The target was the DUF4214 domain-containing protein from Massilia.

Target sequence: MERIAFADQAVALDIDGVAAQAYRIYRAAFDRTPDLAGLGYWIDRLDHDASLRDIAAGFAGSKEFADLYGSAPGNADIVLRLYHNILHREPDAGGYAYWVGILDNKQATLPYVLAFFSDSPENQDGVAALIGNGIVYTPYGG

Starting nanobody (VHH), numbered sequentially along the chain: QVQLVESGGGLVQPGRSLRLSCAASGYTLSRYGLAWYRQAPGKQRELVASIFTDGFTIYADSVKGRFTISRDNGKNTVYLQMNSLKPEDTAVYYCNVVLLDYWGQGTQVTVSS

Computed backbone of the complex, before any changes:
């Protein structure tokens, strides 16, 4: 019901479902509109064998992520970029110290933090207008 | 507008327990990570505990095993159960919505004989 198939594309209609999660984290991680084929791949992963944290690990370990964030970025720089790219604002001093401390002390992993920022209400609300008419993607494997 | 109201503080003897509550209006807390901080006189505010939307929790080393953070999304409230209280737990306790710069007014906890 929530997916409409066409000859070479599909549309996911449920903005609260896994296709929306894939859209948000893809856009969040790379600070750009997801390409249809890449989005289709990650939607397929979420449909079958991966959690949001699993695909967050895929994004965090990707070459594109390394190109954007550096191959060995410091946690302070990572947190700043998460605020800028996902929330589109500066962190307050308390929020910055909180997340840097979480990563520095290994209390949570980078994929977990990326997934958390991506799935935050602030990012969901900021993306809602972009996906309100559905999420177009190229189905993976087809 | 968002309001966070902490309650449940007070004066207690060492070894006793208190349960702090933080209720929100203007926000549905279930979509957010939540944290308790504390600030003793002359010291910087420090993280005590966090609870995330998926139930994951983080505790400061100084409170592990004594404090428990929990949430009741039906009541739009986060709790901090503080057992085996010590004088060094004396502070104003604040709740905070993770990723947002929204703070309550704080509730005083004083542990002394």
């Amino acid at each position: 019901m929530e997916r409409i198939a066409f000859a070479d594309q599909a549309v996911a209609l449920d903005i609260d479902g896994v296709a929306a999660q894939a859209y948000r984290i893809y856009r969040a991680a790379f600070d750009r509109t997801p390409d249809l084929a890449g989005l289709g791949y990650w939607i397929d992963r979420l449909d079958h064998d991966a959690s949001l944290r699993d695909i967050a690990a895929g994004f965090a370990g990707s070459k594109e992520f390394a190109d954007l964030y550096g191959s060995a970025p410091g946690n302070a720089d990572i947190v700043l970029r998460l605020y800028h790219n996902i929330l589109h604002r500066e962190p307050d001093a308390g929020g910055y110290a909180y997340w840097v401390g979480i990563l520095d002390n290994k209390q949570a992993t980078l994929p977990y933090v990326l997934a958390f920022f991506s799935d935050s209400p602030e990012n969901q609300d900021g993306v809602a207008a972009l996906i309100g008419n559905g999420i177009v993607y190229t189905p993976y494997g087809g | 507008q968002v309001q966070l109201v902490e309650s449940g503080g007070g004066l207690v003897q060492p070894g006793r327990s208190l349960r702090l509550s933080c209720a929100a209006s203007g926000y549905t807390l279930s979509r957010y990570g939540l944290a308790w901080y504390r600030q003793a006189p002359g010291k910087q505010r420090e993280l005590v505990a966090s609870i995330f939307t998926d139930g994951f929790t983080i505790y400061a080393d100084s409170v592990k095993g004594r404090f428990t953070i929990s949430r009741d999304n039906g009541k739009n409230t986060v709790y901090l159960q503080m057992n085996s209280l010590k004088p060094e737990d004396t502070a104003v306790y604040y709740c905070n919505v993770v990723l947002l710069d929204y703070w309550g007014q704080g509730t005083q906890v004083t542990v002394s004989s």

All structures and outcomes described here were computed, and none was measured in an experiment.

## Step 1: p.Tyr59Arg

In the starting design, which served as the first reference, binder Tyr59 in CDR2 only grazed target Gln107. Replacing it with arginine was predicted to impair binding, and the mutation was dropped. The variant could not be placed reliably on the target, and so faint an original contact did not explain the loss.

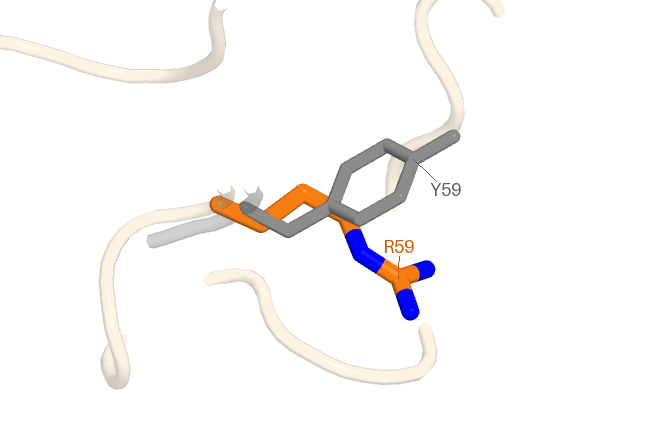
Close-up of p.Tyr59Arg, with the old side chain gray and the new one orange; target residues, blue in close-ups, were too distant to be drawn. These views use one predicted model apiece and draw its polar contacts as dashes; only those that persist from model to model count as bonds in the text.

## Step 2: p.Leu99Glu

The binder's Leu99, in CDR3, lay against target Tyr83, Trp99, Phe116 and Phe117 and made a backbone hydrogen bond to target Arg89. Glutamate here was predicted to improve binding, and this variant became the reference.

Of those contacts, Glu99 kept only Phe116. Binder Val98 also lost touch with target Phe116, and binder Asp101 no longer rested against target Asp92. These losses did not explain the gain, although a negative charge near target Arg89 may have helped.

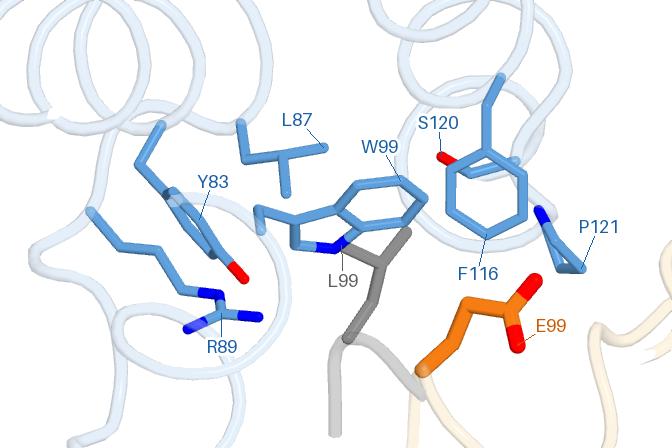
The mutation p.Leu99Glu among target Tyr83, Arg89, Trp99, Phe116 and their neighbours.

## Step 3: p.Phe52Val

Phe52 of the binder's CDR2 sat among the target aromatics Tyr98, Trp99, Tyr112 and Phe116. The change to valine was predicted to impair binding severely and was not kept. No dependable model of the complex emerged, but a short, branched side chain probably could not fill the space that the ring had occupied.

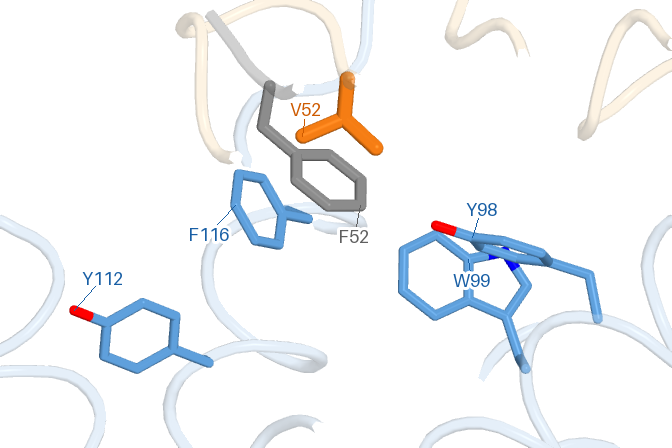
The mutation p.Phe52Val beside target Tyr98, Trp99, Tyr112 and Phe116.

## Step 4: p.Tyr32Thr and p.Val98Asn

Binder Tyr32 in CDR1 rested on target Pro121, while binder Val98 in CDR3 touched target Tyr98. Together, the mutations were predicted to impair binding greatly, so the reference stood. The new contacts were uncertain. Either removing a ring from the proline or putting a polar amide against an aromatic surface could have been costly.

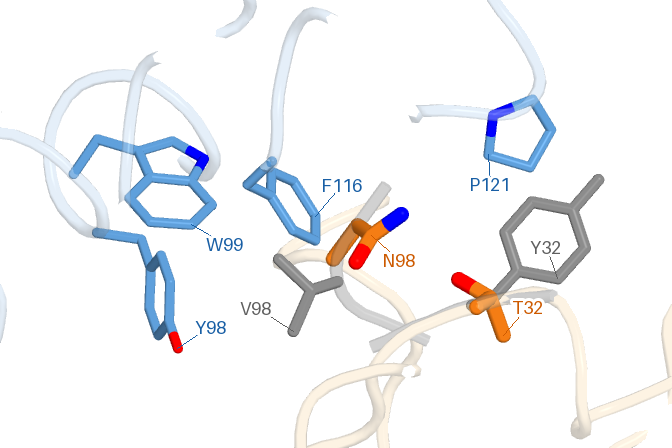
The mutations p.Tyr32Thr and p.Val98Asn laid onto the reference pose, with target Tyr98, Trp99, Phe116 and Pro121.

## Step 5: p.Tyr32Phe and p.Phe56Tyr

This step removed a hydroxyl from binder Tyr32, next to target Pro121, and added one to binder Phe56, a CDR2 residue lying against target Tyr112. The pair was predicted to impair binding and was discarded. With no trustworthy placement of the variant, the cause remained open, though keeping both rings was apparently not enough.

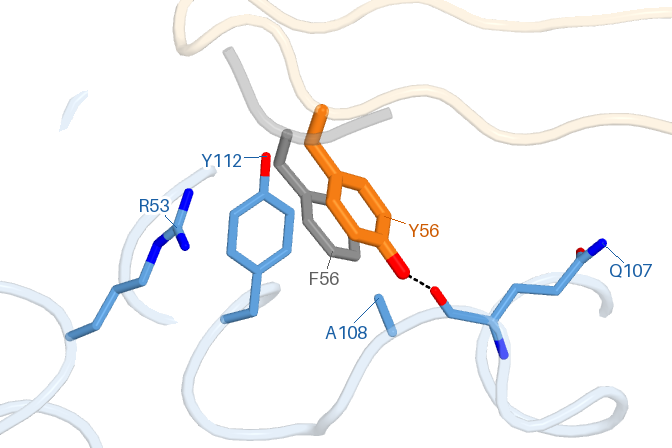
The mutation p.Phe56Tyr with target Arg53, Gln107, Ala108 and Tyr112.

## Step 6: p.Phe52Ala and p.Asp54Gly

Both mutations trimmed the binder's CDR2, where Phe52 met the target's aromatic cluster and Asp54 formed a hydrogen bond with target Tyr112. A large impairment of binding was predicted, leaving the reference unchanged. The variant's position was unresolved. Loss of the ring was a plausible cause, as in step 3, but glycine also removed a hydrogen-bonding group and may have loosened the loop.

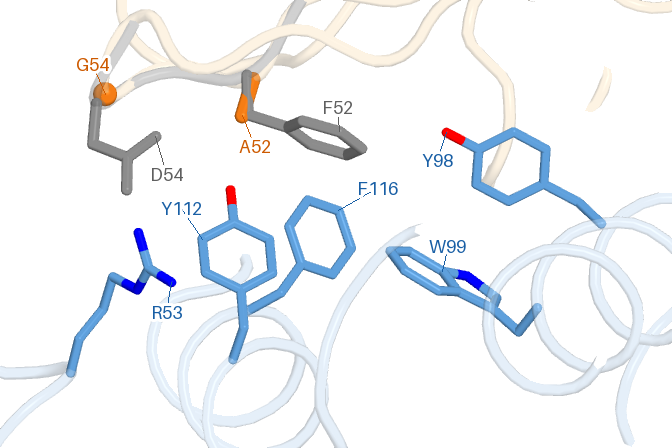
The mutations p.Phe52Ala and p.Asp54Gly laid onto the reference pose, with target Arg53, Tyr98, Trp99, Tyr112 and Phe116.

## Step 7: p.Phe56Trp and p.Tyr59Phe

In the reference, binder Phe56 leaned on target Tyr112, and binder Tyr59 made a backbone hydrogen bond to target Gln107. This combination was predicted to impair binding and was set aside. No reliable contacts could be read from it. Because a backbone bond should not need the tyrosine hydroxyl, the bulkier tryptophan was the likelier cause, though it was not tested alone.

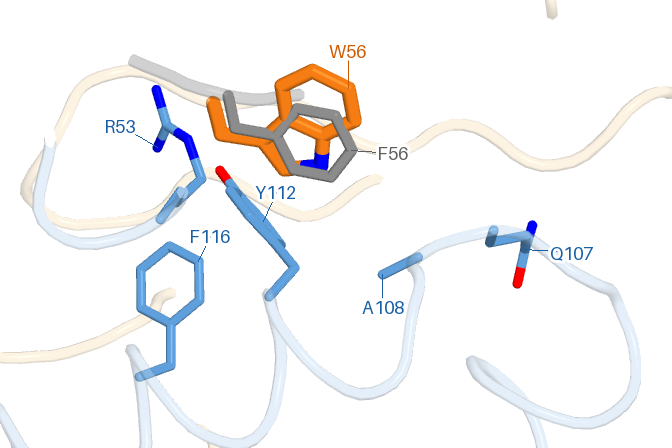
The mutation p.Phe56Trp near target Arg53, Gln107, Ala108, Tyr112 and Phe116.

## Step 8: p.Phe56Lys

Here the only change was to binder Phe56, the neighbour of target Tyr112. Lysine was predicted to impair binding, so phenylalanine stayed. The modelled complex was too uncertain to interpret. A flexible, charged chain would probably cover the tyrosine less well than a ring, and nearby target Arg53 might have repelled it.

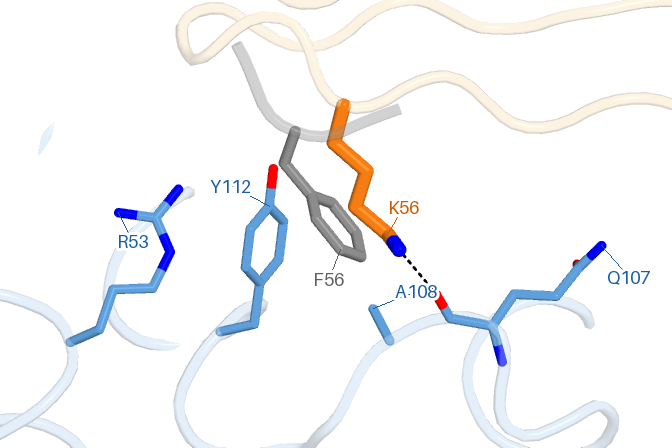
The mutation p.Phe56Lys with target Arg53, Gln107, Ala108 and Tyr112.

## Step 9: p.Phe52Tyr and p.Asp101Tyr

Binder Phe52 occupied the aromatic cluster, and binder Asp101 in CDR3 lay close to the like charge of target Asp92. Turning both into tyrosine was predicted to impair binding sharply, and neither mutation was retained. The variant had no well-defined placement. Any relief of charge repulsion may have been outweighed by a buried hydroxyl at position 52 or by extra bulk at 101.

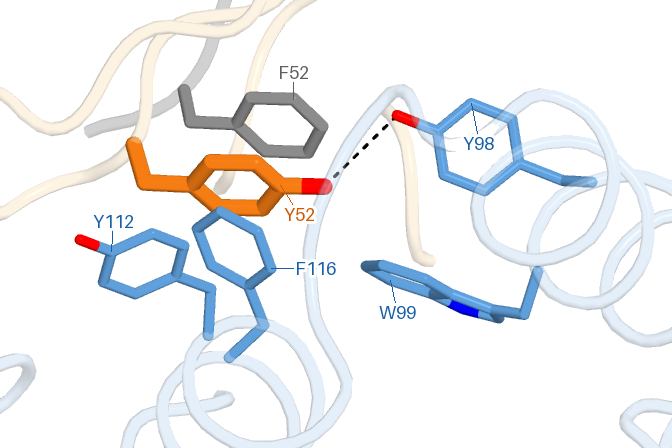
The mutation p.Phe52Tyr among target Tyr98, Trp99, Tyr112 and Phe116.

## Step 10: p.Phe52Tyr and p.Val98Ala

Tyrosine again replaced binder Phe52 in the aromatic cluster, while alanine shortened binder Val98, which touched target Tyr98. The prediction was a severe impairment of binding, and the reference held. New contacts could not be assigned. Two large losses sharing p.Phe52Tyr cast suspicion on its hydroxyl, but each came with another mutation that could have done harm.

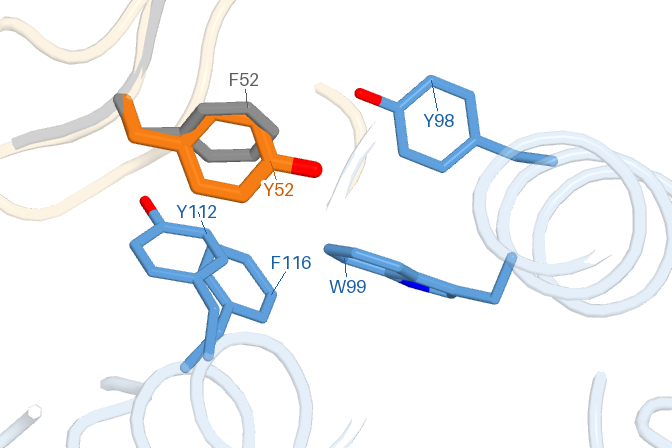
The mutation p.Phe52Tyr laid onto the reference pose, with target Tyr98, Trp99, Tyr112 and Phe116.

## Step 11: p.Ser50Thr and p.Asp54Glu

In the binder's CDR2, Ser50 was hydrogen-bonded to target Tyr98, and Asp54 to target Tyr112. Enlarging each by one carbon was predicted to impair binding greatly, so both were left as they had been. No clear arrangement was obtained for the variant. Hydrogen bonds depend on distance and angle, and even these conservative mutations may have upset one or both.

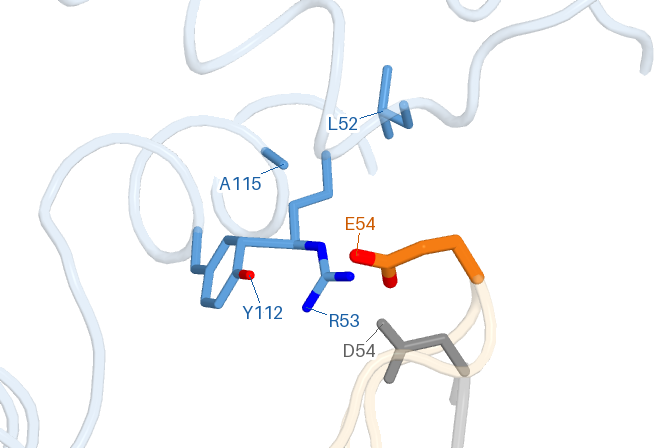
The mutation p.Asp54Glu beside target Leu52, Arg53, Tyr112 and Ala115.

## Step 12: p.Tyr59Phe and p.Val98Ile

Binder Tyr59 held target Gln107 through a backbone hydrogen bond, and binder Val98 lay against target Tyr98. These mutations were predicted to improve binding, and both joined Glu99 in the new reference.

Phe59 preserved the backbone bond, while Ile98 reached target Trp99 as well as Tyr98. The added nonpolar contact was a reasonable explanation, although neither mutation was tested separately.

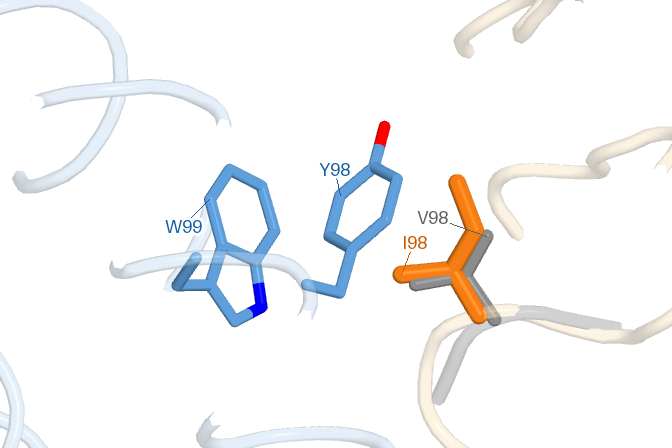
The mutation p.Val98Ile against target Tyr98 and Trp99.

## Step 13: p.Ile58Pro and p.Glu99Arg

Ile58 in the binder's CDR2 contacted target Ile102 and Gln107, and binder Glu99 touched target Phe116. Predicted to impair binding heavily, the pair was not carried forward. Its contacts could not be established. Proline, which lacks a backbone amide hydrogen, may have distorted the end of CDR2, and arginine would have brought a positive charge near target Arg89.

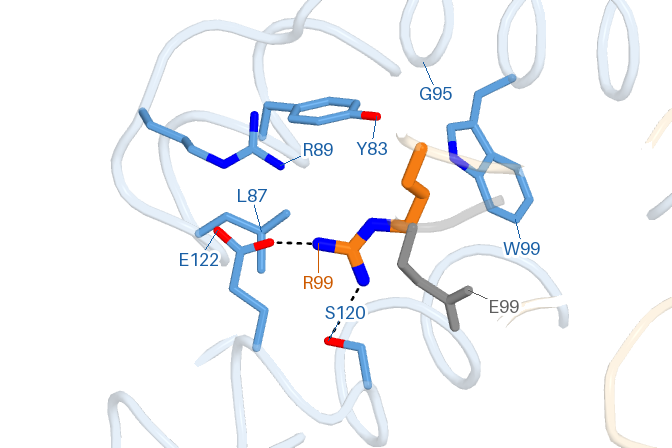
The mutation p.Glu99Arg among target Tyr83, Arg89, Trp99, Glu122 and their neighbours.

## Step 14: p.Gly33Ala and p.Phe52Trp

Binder Gly33 in CDR1 made only glancing contact with target Phe116, whereas binder Phe52 met target Tyr98, Trp99, Tyr112 and Phe116. The two mutations were predicted to improve binding greatly, and the variant became the reference.

Ala33 now pressed against target Phe116. Trp52 formed a hydrogen bond with target Tyr98 and contacted Trp99, Ala108, Tyr112 and Phe116. Elsewhere, binder Ser50, Phe56 and Asp101 gained close contact with target Tyr98, Ala108 and Asp92, respectively, while binder Asp54 lost its hydrogen bond to target Tyr112. A snugger fit around the aromatic cluster probably lay behind the gain, but this step could not divide the credit.

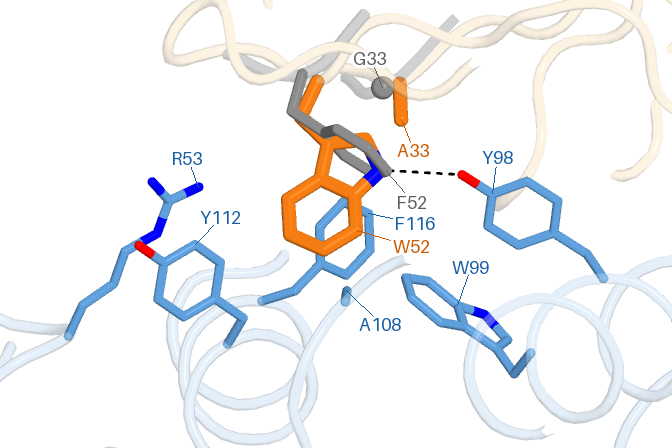
The mutations p.Gly33Ala and p.Phe52Trp with target Arg53, Tyr98, Trp99, Ala108, Tyr112 and Phe116.

## Step 15: p.Asp54Tyr and p.Ile98Tyr

In this reference, binder Asp54 formed a salt bridge with target Arg53, and binder Ile98 touched target Tyr98. Tyrosine at both sites was predicted to impair binding severely and was not adopted. The variant could not be positioned with any certainty. Losing the charge pair, crowding the target's aromatics with a large ring, or both could have been responsible.

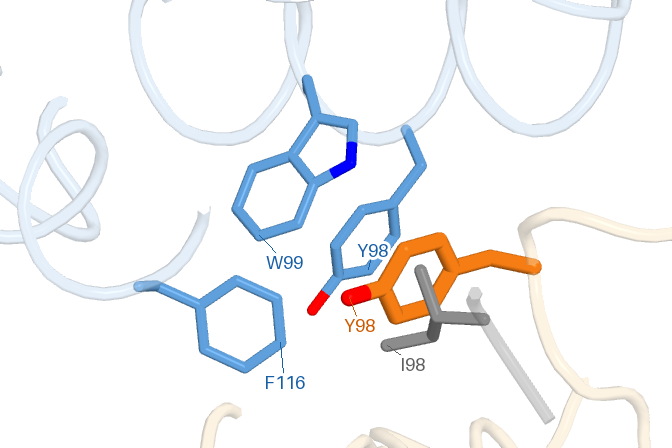
The mutation p.Ile98Tyr next to target Tyr98, Trp99 and Phe116.

## Step 16: p.Leu34Val and p.Trp52Phe

Binder Leu34 in CDR1 had no consistent contact with the target. Binder Trp52 was hydrogen-bonded to target Tyr98 and lay against Trp99, Ala108, Tyr112 and Phe116. The pair was predicted to leave binding essentially unchanged, so the reference was kept.

Val34 likewise made no lasting contact, and Phe52 returned to the aromatic cluster. Binder Asp54 settled against target Tyr112 and regained its hydrogen bond, while binder Phe56 lost contact with target Arg53 and Ala108. Either ring thus seemed adequate, which suggested that Ala33 had supplied much of the gain in step 14, unless Val34 was compensating here.

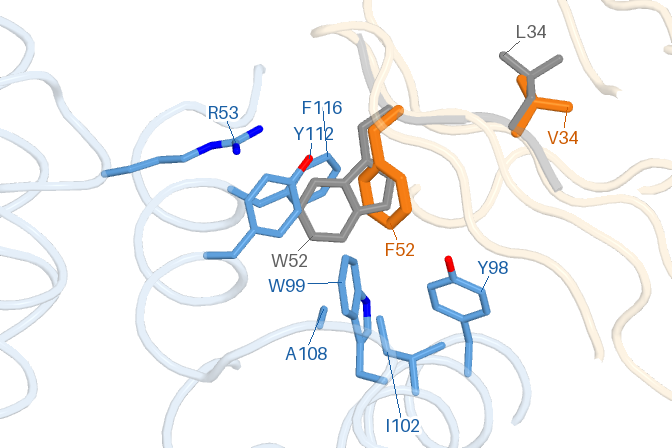
The mutations p.Leu34Val and p.Trp52Phe with target Arg53, Tyr98, Trp99, Ile102, Ala108, Tyr112 and Phe116.

## The final design

The best design came from step 14 and carried p.Gly33Ala, p.Phe52Trp, p.Tyr59Phe, p.Val98Ile and p.Leu99Glu. Together these were predicted to improve binding greatly over the start, and the interface was modelled with confidence.

Final sequence: QVQLVESGGGLVQPGRSLRLSCAASGYTLSRYALAWYRQAPGKQRELVASIWTDGFTIFADSVKGRFTISRDNGKNTVYLQMNSLKPEDTAVYYCNVIELDYWGQGTQVTVSS

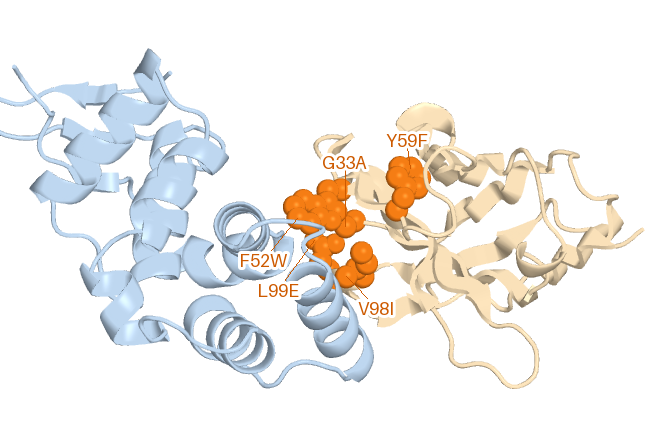
The whole final complex, with the target pale blue, the binder pale orange and the side chains that differed from the start as orange spheres.

## What the predictions favored

The predictions favored a close, largely nonpolar fit to target Tyr98, Trp99, Tyr112 and Phe116. On the binder, that meant tryptophan or phenylalanine at 52, alanine at 33, phenylalanine at 56 and a medium aliphatic residue such as isoleucine at 98. Binder framework residue Leu47 also covered target Tyr98.

Around this core, the best design kept short polar side chains, with binder Ser50 hydrogen-bonded to target Tyr98 and binder Asp54 paired with target Arg53. Binder Arg31 and Tyr32 met target Pro121, binder Ile58 met target Ile102 and Gln107, and binder Phe59 made a backbone bond to Gln107. At binder position 99, glutamate was preferred to leucine.

Single mutations argued against valine at binder position 52, lysine at 56 and arginine at 59. Evidence from pairs, which was less specific, discouraged alanine or tyrosine at 52, larger rings at 56, tiny, polar or bulky residues at 98, proline at 58, arginine at 99, and the tested replacements of Tyr32, Ser50, Asp54 and Asp101.